The target is ribosome-binding factor A from the Parcubacteria group.

Target sequence: MEHNRPYKRKERVSELIQRELGQIILREVELTAITTITRVEVTAKLDFARVYISVLPDDKLNEALKLLGRRSRYLQSLLLRKLNIKPMPTIGFYEDKGAASAAKVEKALLEEKE

Starting binder: NPKIRLIKFLIAHGERMIRLTEAQLPPRTKRERKLFAKHRKVMRNQRRTLRRLQRKLRRAERAAAQ

The two are predicted to dock like this:
């Protein structure tokens, strides 16, 4: 009996998606900004993956979300082919608001006069 | 000291973001040269920002120790 496997399944899928999807996006989606996957959260039923991104420069966030949203089914199919996880979760893309907040605080701190 | 804690948090966050961004880059190839040039410029700027935060930390630590 695999006591740890059932509760770790969504975490393992999250890790696999984060590892592979970042490289797939870089090669397959024509983004003008550096887009980094910071976290992937997969639902307990493994039917949906929330992919959180940080974008540099940050004013390109909405553009990145639109492009990734339009390609989400294609990206899902590439992940299925590479990872062979069945069923492969549907993919949604979201801003990492924690990273965005940290970037704003960083900017303000570094703009202080010394 | 709350300022020191904030700066340390921002340094750790910056280091994490650098690691995550670099992990997404495939091995450098001739066909992807322009893409990697843009990424290298961004990574250089992020590392410069990290060094600025490290200097600010040292100043804050000296001020707290006086």
């Amino acid at each position: 009996m695999e006591h740890n496997r059932p509760y770790k399944r969504k975490e393992r899928v999250s890790e696999l998606i984060q590892r592979e999807l970042g490289q797939i996006i870089l090669r397959e989606v024509e983004l003008t900004a550096i887009t980094t996957i910071t976290r992937v959260e997969v639902t307990a039923k493994l039917d949906f993956a929330r992919v959180y991104i940080s974008v540099l420069p940050d004013d390109k966030l909405n553009e990145a979300l639109k492009l990734l949203g339009r390609r989400s089914r294609y990206l899902q199919s590439l992940l299925l082919r590479k990872l062979n996880i069945k069923p492969m979760p549907t993919i949604g893309f979201y801003e990492d608001k924690g990273a965005a907040s940290a970037a704003k605080v960083e900017k303000a701190l570094l703009e202080e006069k010394e | 000291n709350p300022k020191i804690r904030l700066i340390k948090f921002l340094i750790a966050h910056g280091e994490r973001m650098i690691r995550l961004t670099e992990a997404q880059l495939p091995p450098r190839t001739k066909r992807e040269r322009k893409l990697f040039a843009k990424h290298r410029k961004v990574m250089r700027n992020q590392r410069r920002t990290l060094r600025r935060l490290q200097r600010k930390l040292r100043r804050a630590e000296r001020a707290a120790a006086q």

All structures here are computed models, and every effect on binding is a prediction that no experiment has tested.

## Mutant 1: L20T

The predicted consequence of L20T is greatly weakened binding. In the starting design, our template, L20 sits on the binder's first helix and packs against T38 on a target strand. The shorter threonine meets target T36 instead. Nearby, binder R16 loses its hydrogen bond to the T38 backbone, and binder M17 and Q24 each lose some packing. Leucine's nonpolar reach probably helps seat this whole stretch of helix, so it stays.

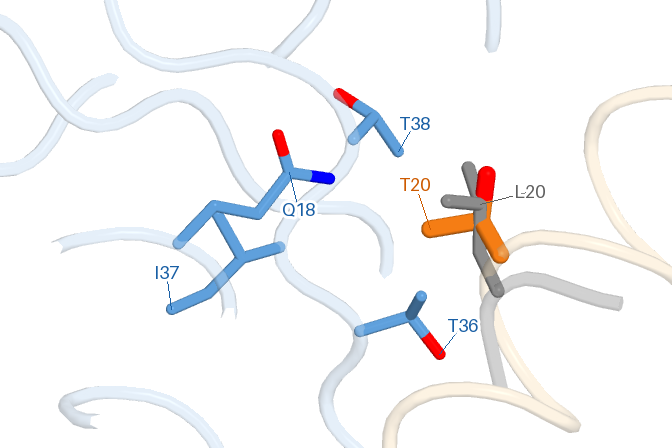
L20T beside target T36 and T38, with the old side chain in gray, the new one in orange and target residues in blue. Only one of the repeated predictions is pictured each time, with dashes for its possible hydrogen bonds; the discussion ignores those that don't recur across predictions.

## Mutant 2: K3I

For K3I, the models show no real difference in complex formation. K3, at the start of the first helix, forms a salt bridge with target E112, whereas isoleucine finds no steady partner. E112 lies in the target's tail, where water likely competes for both charges and leaves the pair worth little. The template is unchanged.

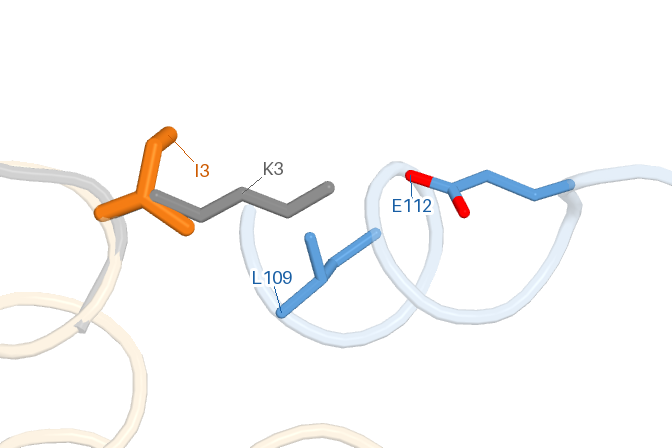
K3I with target L109 and E112.

## Mutant 3: K3R and Q24M

If K3R and Q24M are made, the binder is expected to bind the target about equally well. Arginine keeps the bridge to target E112. Q24, in the loop between the binder's helices, packs against target G22 and T36 and hydrogen-bonds to the backbone of T35 and I37. Methionine gives up those bonds but keeps the packing and extends it to target L26. Nonpolar contact may be compensating for polar contact. Neither mutation is kept.

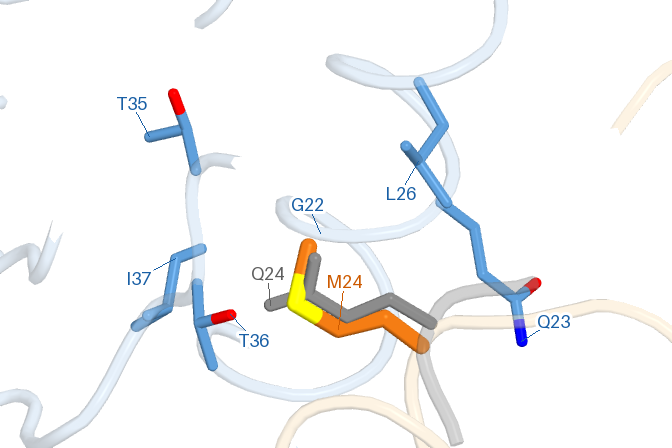
Q24M among target G22, L26, T35, T36 and I37.

## Mutant 4: A23L and L53S

The computed outcome of A23L with L53S is a large loss of binding. A23, at the end of the first helix, only grazes target Q23, while L53 on the second helix packs against target E106 and L110. The mutant has no reliably modeled position on the target, so we cannot read its contacts. Serine could leave a gap at 53, or leucine could crowd position 23. Both mutations are dropped.

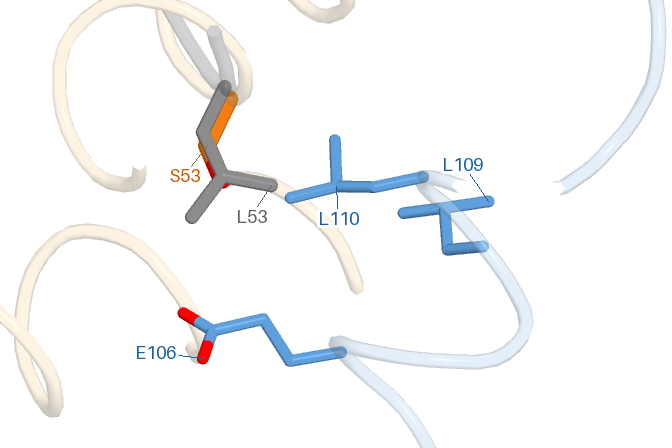
L53S with target E106, L109 and L110.

## Mutant 5: L35V

Carrying L35V, the binder is predicted to attach about as firmly as the template. L35, early in the second helix, rests against target L26, and valine still reaches that residue. Farther along the helix, binder Q46 loses its contact with target L56. A smaller nonpolar side chain seems sufficient at 35 but offers no advantage, and leucine remains.

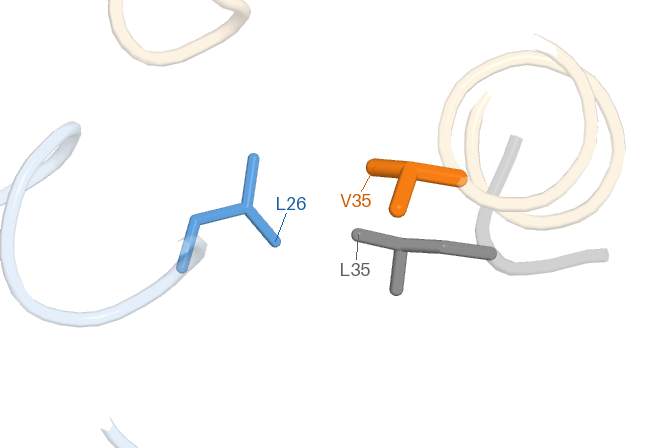
L35V next to target L26.

## Mutant 6: R52K

The expected consequence of R52K is preserved binding. R52, on the second helix, packs against target L110 and donates a hydrogen bond to its backbone. Lysine makes only glancing contact there, and binder Q46 again leaves target L56. The hydrogen bond therefore looks dispensable in this mutant, which retains a long, positive side chain near the acidic end of the target. The template keeps arginine.

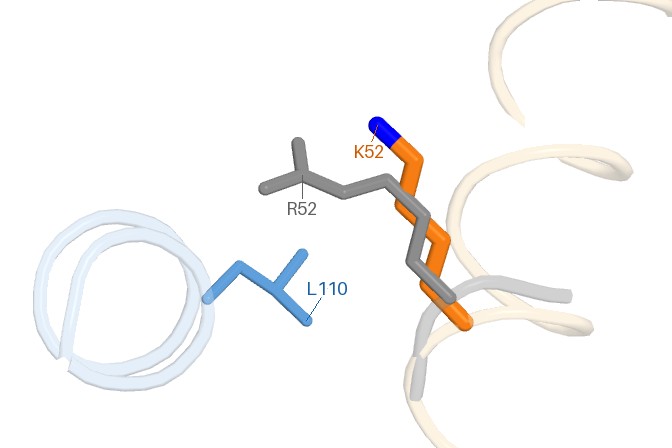
R52K next to target L110.

## Mutant 7: L20Y and P26A

With L20Y and P26A, the models point to a loss in complex formation. Tyrosine still packs against target T38 and adds a hydrogen bond to its backbone. In the binder's loop, alanine trades proline's packing against target L26 and R27 for a backbone hydrogen bond to target Q23.

Meanwhile, binder R16, T21 and K38 lose their hydrogen bonds to the target. The bulky ring may displace its neighbors, or the loop may loosen without proline; this pair cannot tell us which. Notice that a new bond can come at the expense of existing ones. Neither mutation is carried forward.

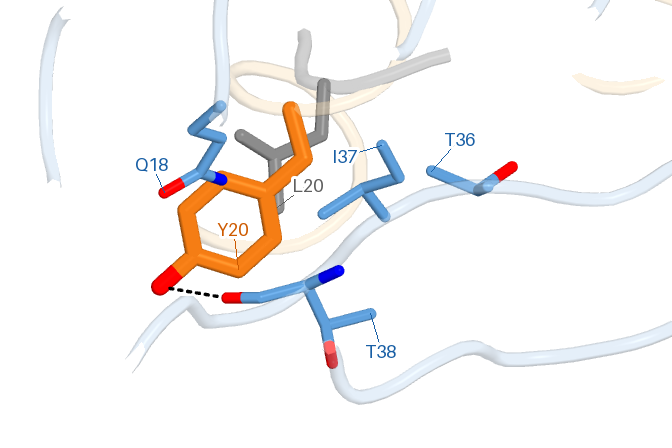
L20Y beside target T36, I37 and T38.

## Mutant 8: L35F

If L35F is made, the binder should bind about as well as before, according to the models. Phenylalanine keeps leucine's contact with target L26 and also reaches I34, while binder Q46 slips off target L56. Together with L35V, this suggests that position 35 accepts nonpolar side chains of quite different sizes. The template stays as it is.

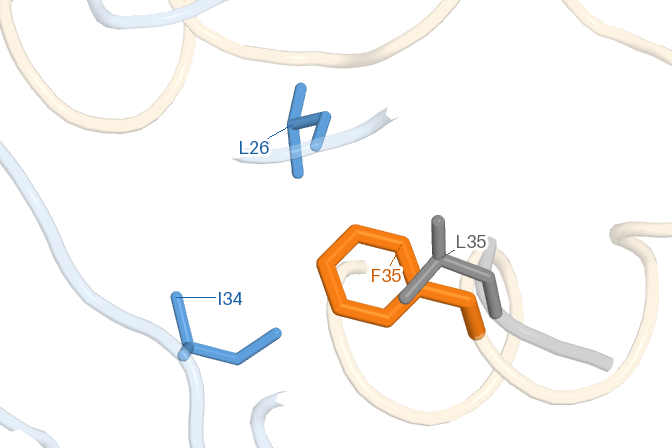
L35F with target L26 and I34.

## Mutant 9: K38L

The predicted outcome of K38L is a gain in binding. K38, on the second helix, hydrogen-bonds to the backbone of target T32. Leucine instead packs against target A33 and I34, and binder L35, one turn away, now reaches I34 too.

There are costs: binder M17 and T21 lose their contacts with target T36, and Q46 loses its packing against target L56. Covering the nonpolar patch where the target's loop enters a strand apparently outweighs these, perhaps because leucine can shield it from water without bringing a charge along. The K38L mutant becomes the template.

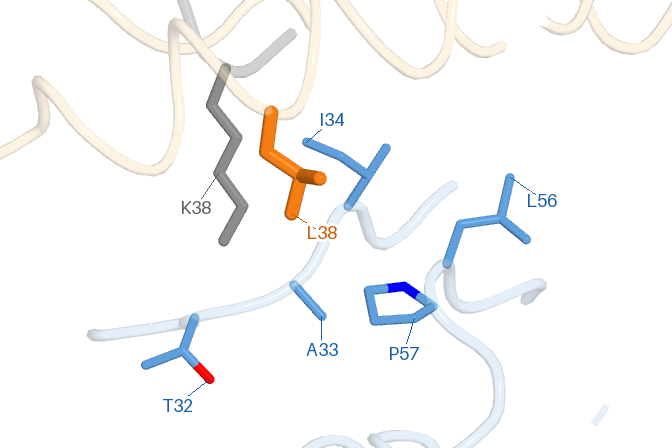
K38L near target T32, A33, I34 and L56.

## Mutant 10: F36L and Q46F

Carrying F36L and Q46F, the binder is expected to attach more firmly than the K38L template. Both positions are on the second helix. Residue 36 has no steady target contact as either phenylalanine or leucine. At 46, glutamine only brushes target L56, whereas phenylalanine packs against it. Binder T21 also regains its hydrogen bond to target T36.

An aromatic ring suits a leucine on the target's sheet, making Q46F the likelier contributor, but F36L could act through the binder's own fold and neither is tested alone. Both join K38L in the new template.

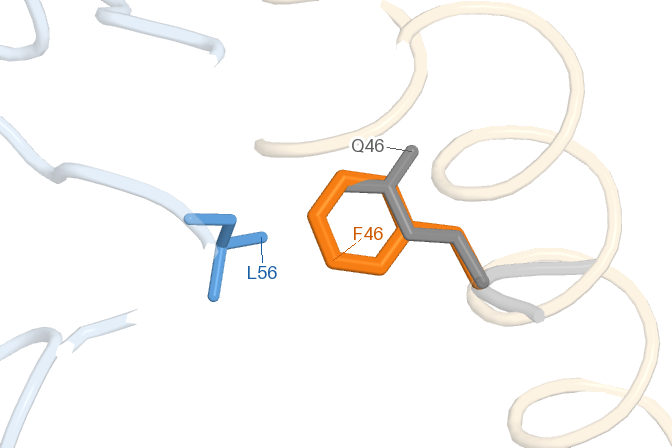
Q46F next to target L56.

## Mutant 11: L25K and R59K

The modeled consequence of L25K with R59K is severely weakened binding. In the template, loop residue L25 lightly touches target L26, and R59, late in the second helix, lightly touches target E114. The mutant cannot be placed on the target with confidence. Such slight contacts do not explain the loss, though replacing a nonpolar loop residue with a charged one could disturb the binder's shape. Neither mutation is kept.

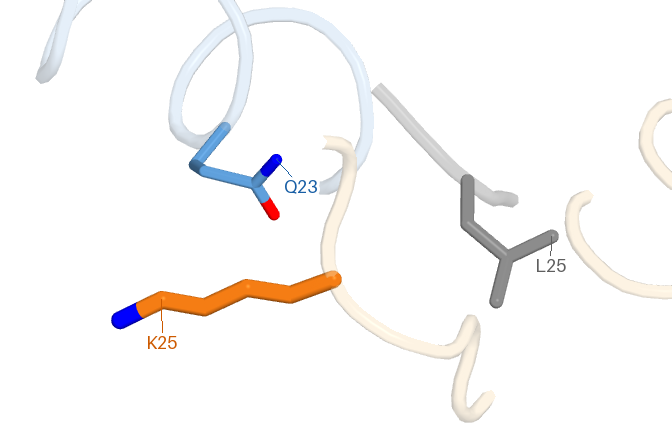
L25K near target Q23, with the mutant laid onto the template's pose.

## Mutant 12: L53Y

For L53Y, the prediction is a large loss in complex formation. L53 fits against E106 and L110, one turn apart on a target helix, and with tyrosine no dependable binding arrangement emerges. The site probably needs a nonpolar side chain of about leucine's size. That would also fit the earlier result with serine, although A23L accompanied it. L53 stays.

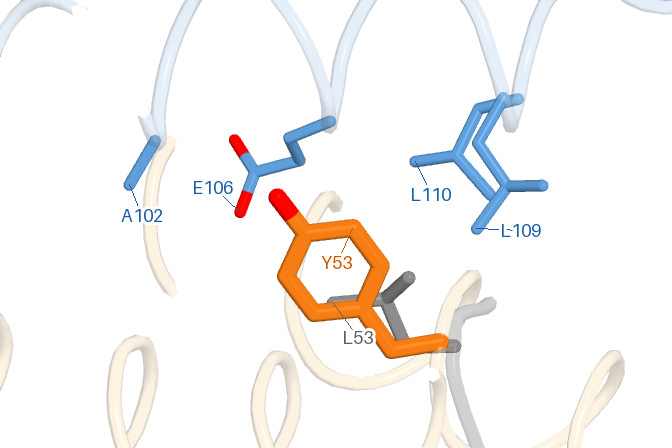
L53Y with target A102, E106, L109 and L110, the mutant laid onto the template's pose.

## Mutant 13: G14K and R59K

If G14K and R59K are made, the binder is predicted to bind equally well. G14, on the first helix, has no steady target contact, and lysine there forms a salt bridge with target E106. K59 goes beyond arginine's light touch to pack against and pair with target E114. These charge pairs may only repay the cost of ordering flexible side chains and displacing water. The template is unchanged.

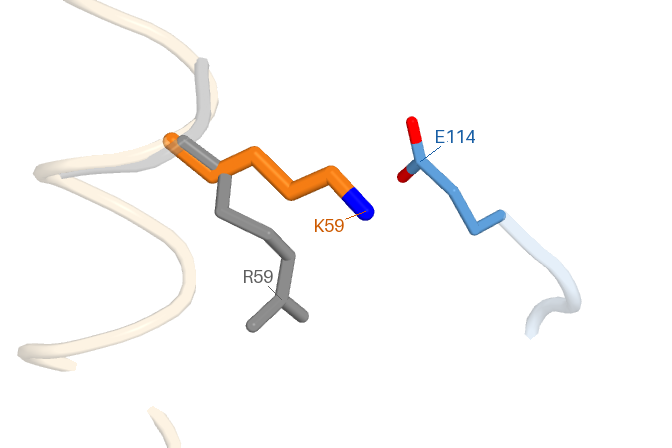
R59K next to target E114.

## Mutant 14: G14K

The computed outcome of G14K alone is no real change in binding. Lysine again supplies the bridge to target E106 that glycine cannot make, and binder R31 gains one to target E30. Added salt bridges once more bring no evident benefit, so glycine is retained.

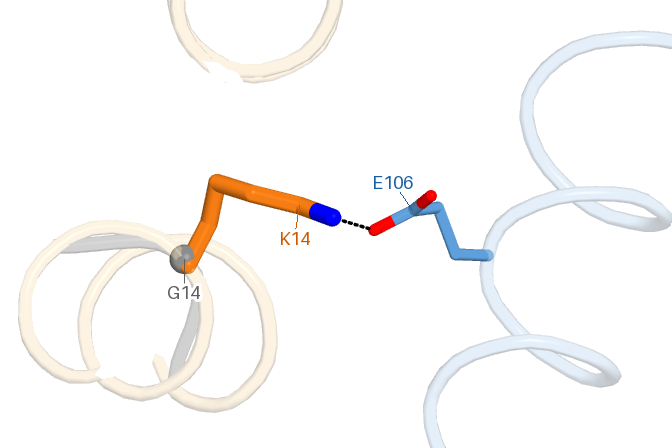
G14K next to target E106.

## Mutant 15: K3N and R16Q

Carrying K3N and R16Q, the binder is expected to attach far less firmly. In the template, K3 pairs with target E112 and R16 hydrogen-bonds to the backbone of target T38. The mutant lacks both positive charges, and its placement on the target is uncertain. Since K3I was tolerated in the starting design, suspicion falls on R16Q, whose shorter side chain may not reach the strand. That mutation is not isolated, however, and both are discarded.

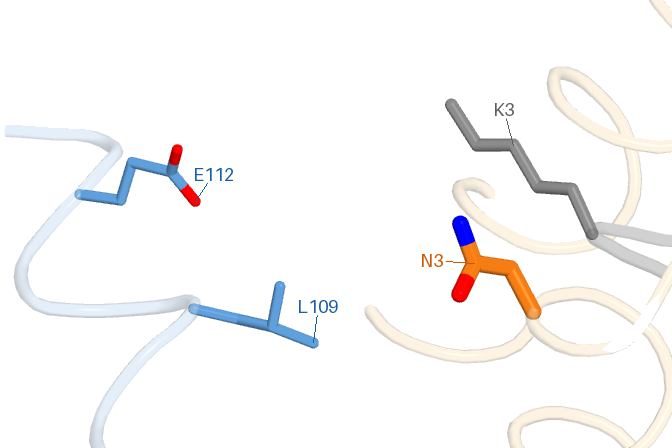
K3N with target L109 and E112.

## Mutant 16: L6I

The predicted consequence of L6I is essentially preserved binding. L6, on the first helix, packs against target V105. Isoleucine, which branches closer to the backbone, only skims it, but binder L10 picks up V105 and binder I7 reaches target L109. Neighboring nonpolar residues appear to share the work of covering this helix. The template keeps L6.

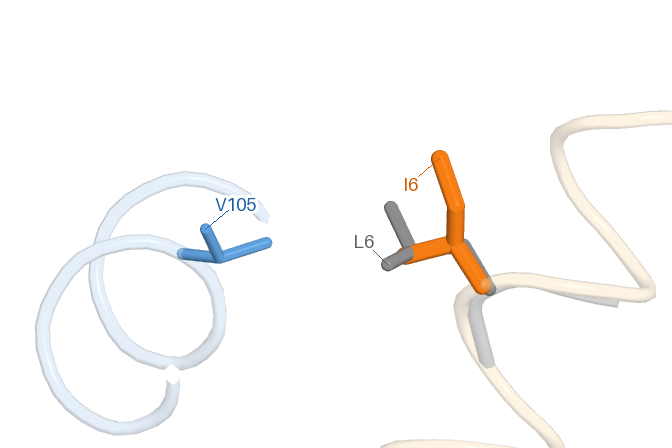
L6I next to target V105.

## Mutant 17: N45D and R59K

With N45D and R59K, the models indicate a large loss in complex formation. Position 45, on the second helix, has no steady target contact before or after, and K59 lacks even arginine's faint contact with target E114. The whole binder shifts: its L20 moves from target T38 to T36, and its L35 leaves target T32 and A33.

R59K was tolerated alongside G14K, so aspartate is the likelier cause. Its negative charge may be unwelcome near the target's glutamates, though no direct contact shows this. Neither mutation is kept.

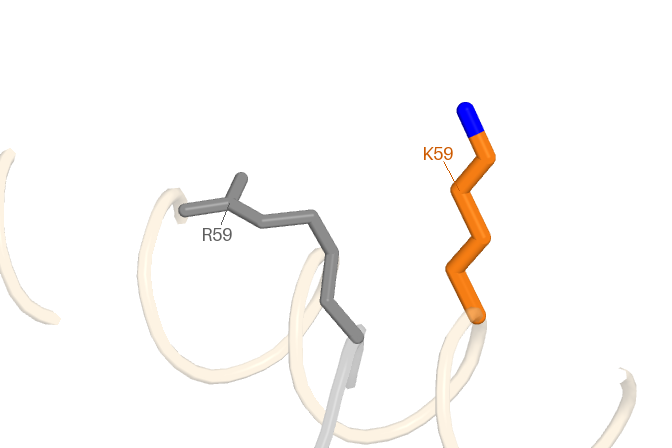
R59K with the template laid onto the mutant's pose, where no target residue is close enough to draw.

## Mutant 18: R52Q

If R52Q is made, the binder is predicted to bind much worse. Glutamine loses both arginine's packing against target L110 and its hydrogen bond to that backbone. The disturbance reaches the far end of the interface, where binder L20, A23 and Q24 lose contacts with target T38, Q23 and I37, respectively.

Recall that lysine was tolerated here in the starting design with hardly any contact. Positive charge thus seems more important than the particular hydrogen bond, plausibly because a helix's C-terminal end and the nearby target glutamates both attract it. R52 stays.

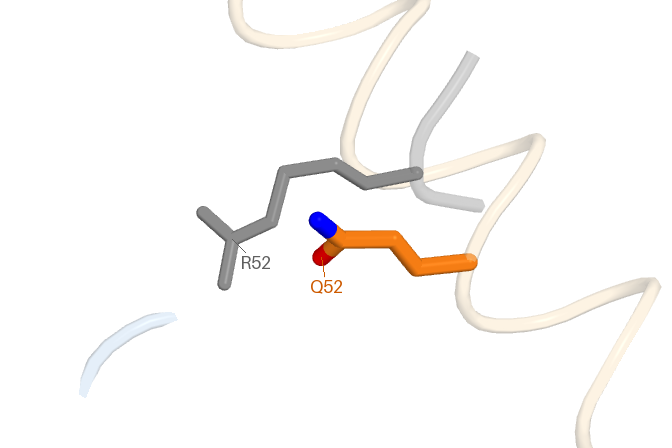
R52Q with the template laid onto the mutant's pose, where no target residue is close enough to draw.

## Mutant 19: R59K

The expected outcome of R59K alone is no real change in binding. Lysine, like arginine, only grazes target E114 and is not adopted. Its neutrality suggests that L25K and N45D drove the losses in their respective pairs, although an effect of the combinations remains possible.

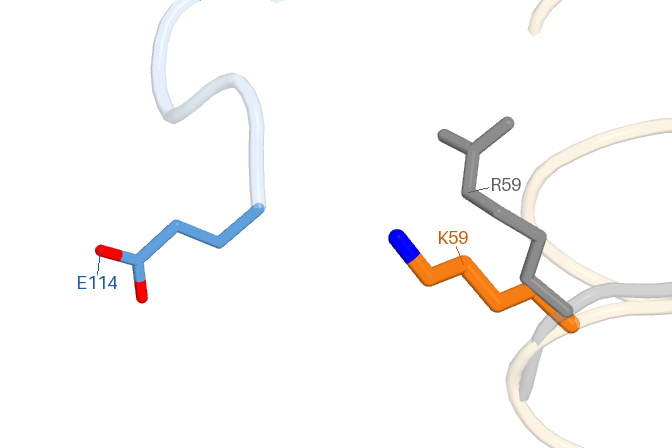
R59K beside target E114.

## What the target wants

The best design overall is mutant 10, which carries F36L, K38L and Q46F. It is predicted to bind far better than the starting design, with a confidently modeled interface.

Final binder: NPKIRLIKFLIAHGERMIRLTEAQLPPRTKRERKLLALHRKVMRNFRRTLRRLQRKLRRAERAAAQ

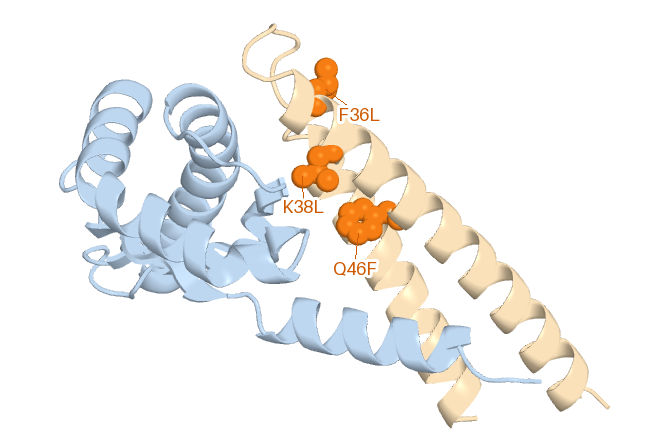
The whole final complex, with the target in pale blue, the binder in pale orange and the side chains that differ from the start as orange spheres.

The predictions favor nonpolar coverage of target A33, I34 and L56. Binder L35, L38, H39, V42 and F46 supply it, with L38 the only gain tested in isolation and position 35 tolerant of size. Along the target strand, they favor leucine at binder position 20 against T38, flanked by hydrogen bonds from binder R16, T21 and Q24, though methionine appears acceptable at 24.

Against the target's last helix, binder L6, L10, H13, T49, L53 and K56 provide packing. Here the models favor leucine at 53 and a long, positive side chain at 52, while changing salt bridges at 3, 14 and 59 makes little predicted difference.

The predictions argue against threonine at binder position 20, tyrosine at 53 and glutamine at 52. Less certainly, because these come from paired mutations, they also discourage tyrosine at 20, serine at 53, lysine at 25, aspartate at 45 and glutamine at 16.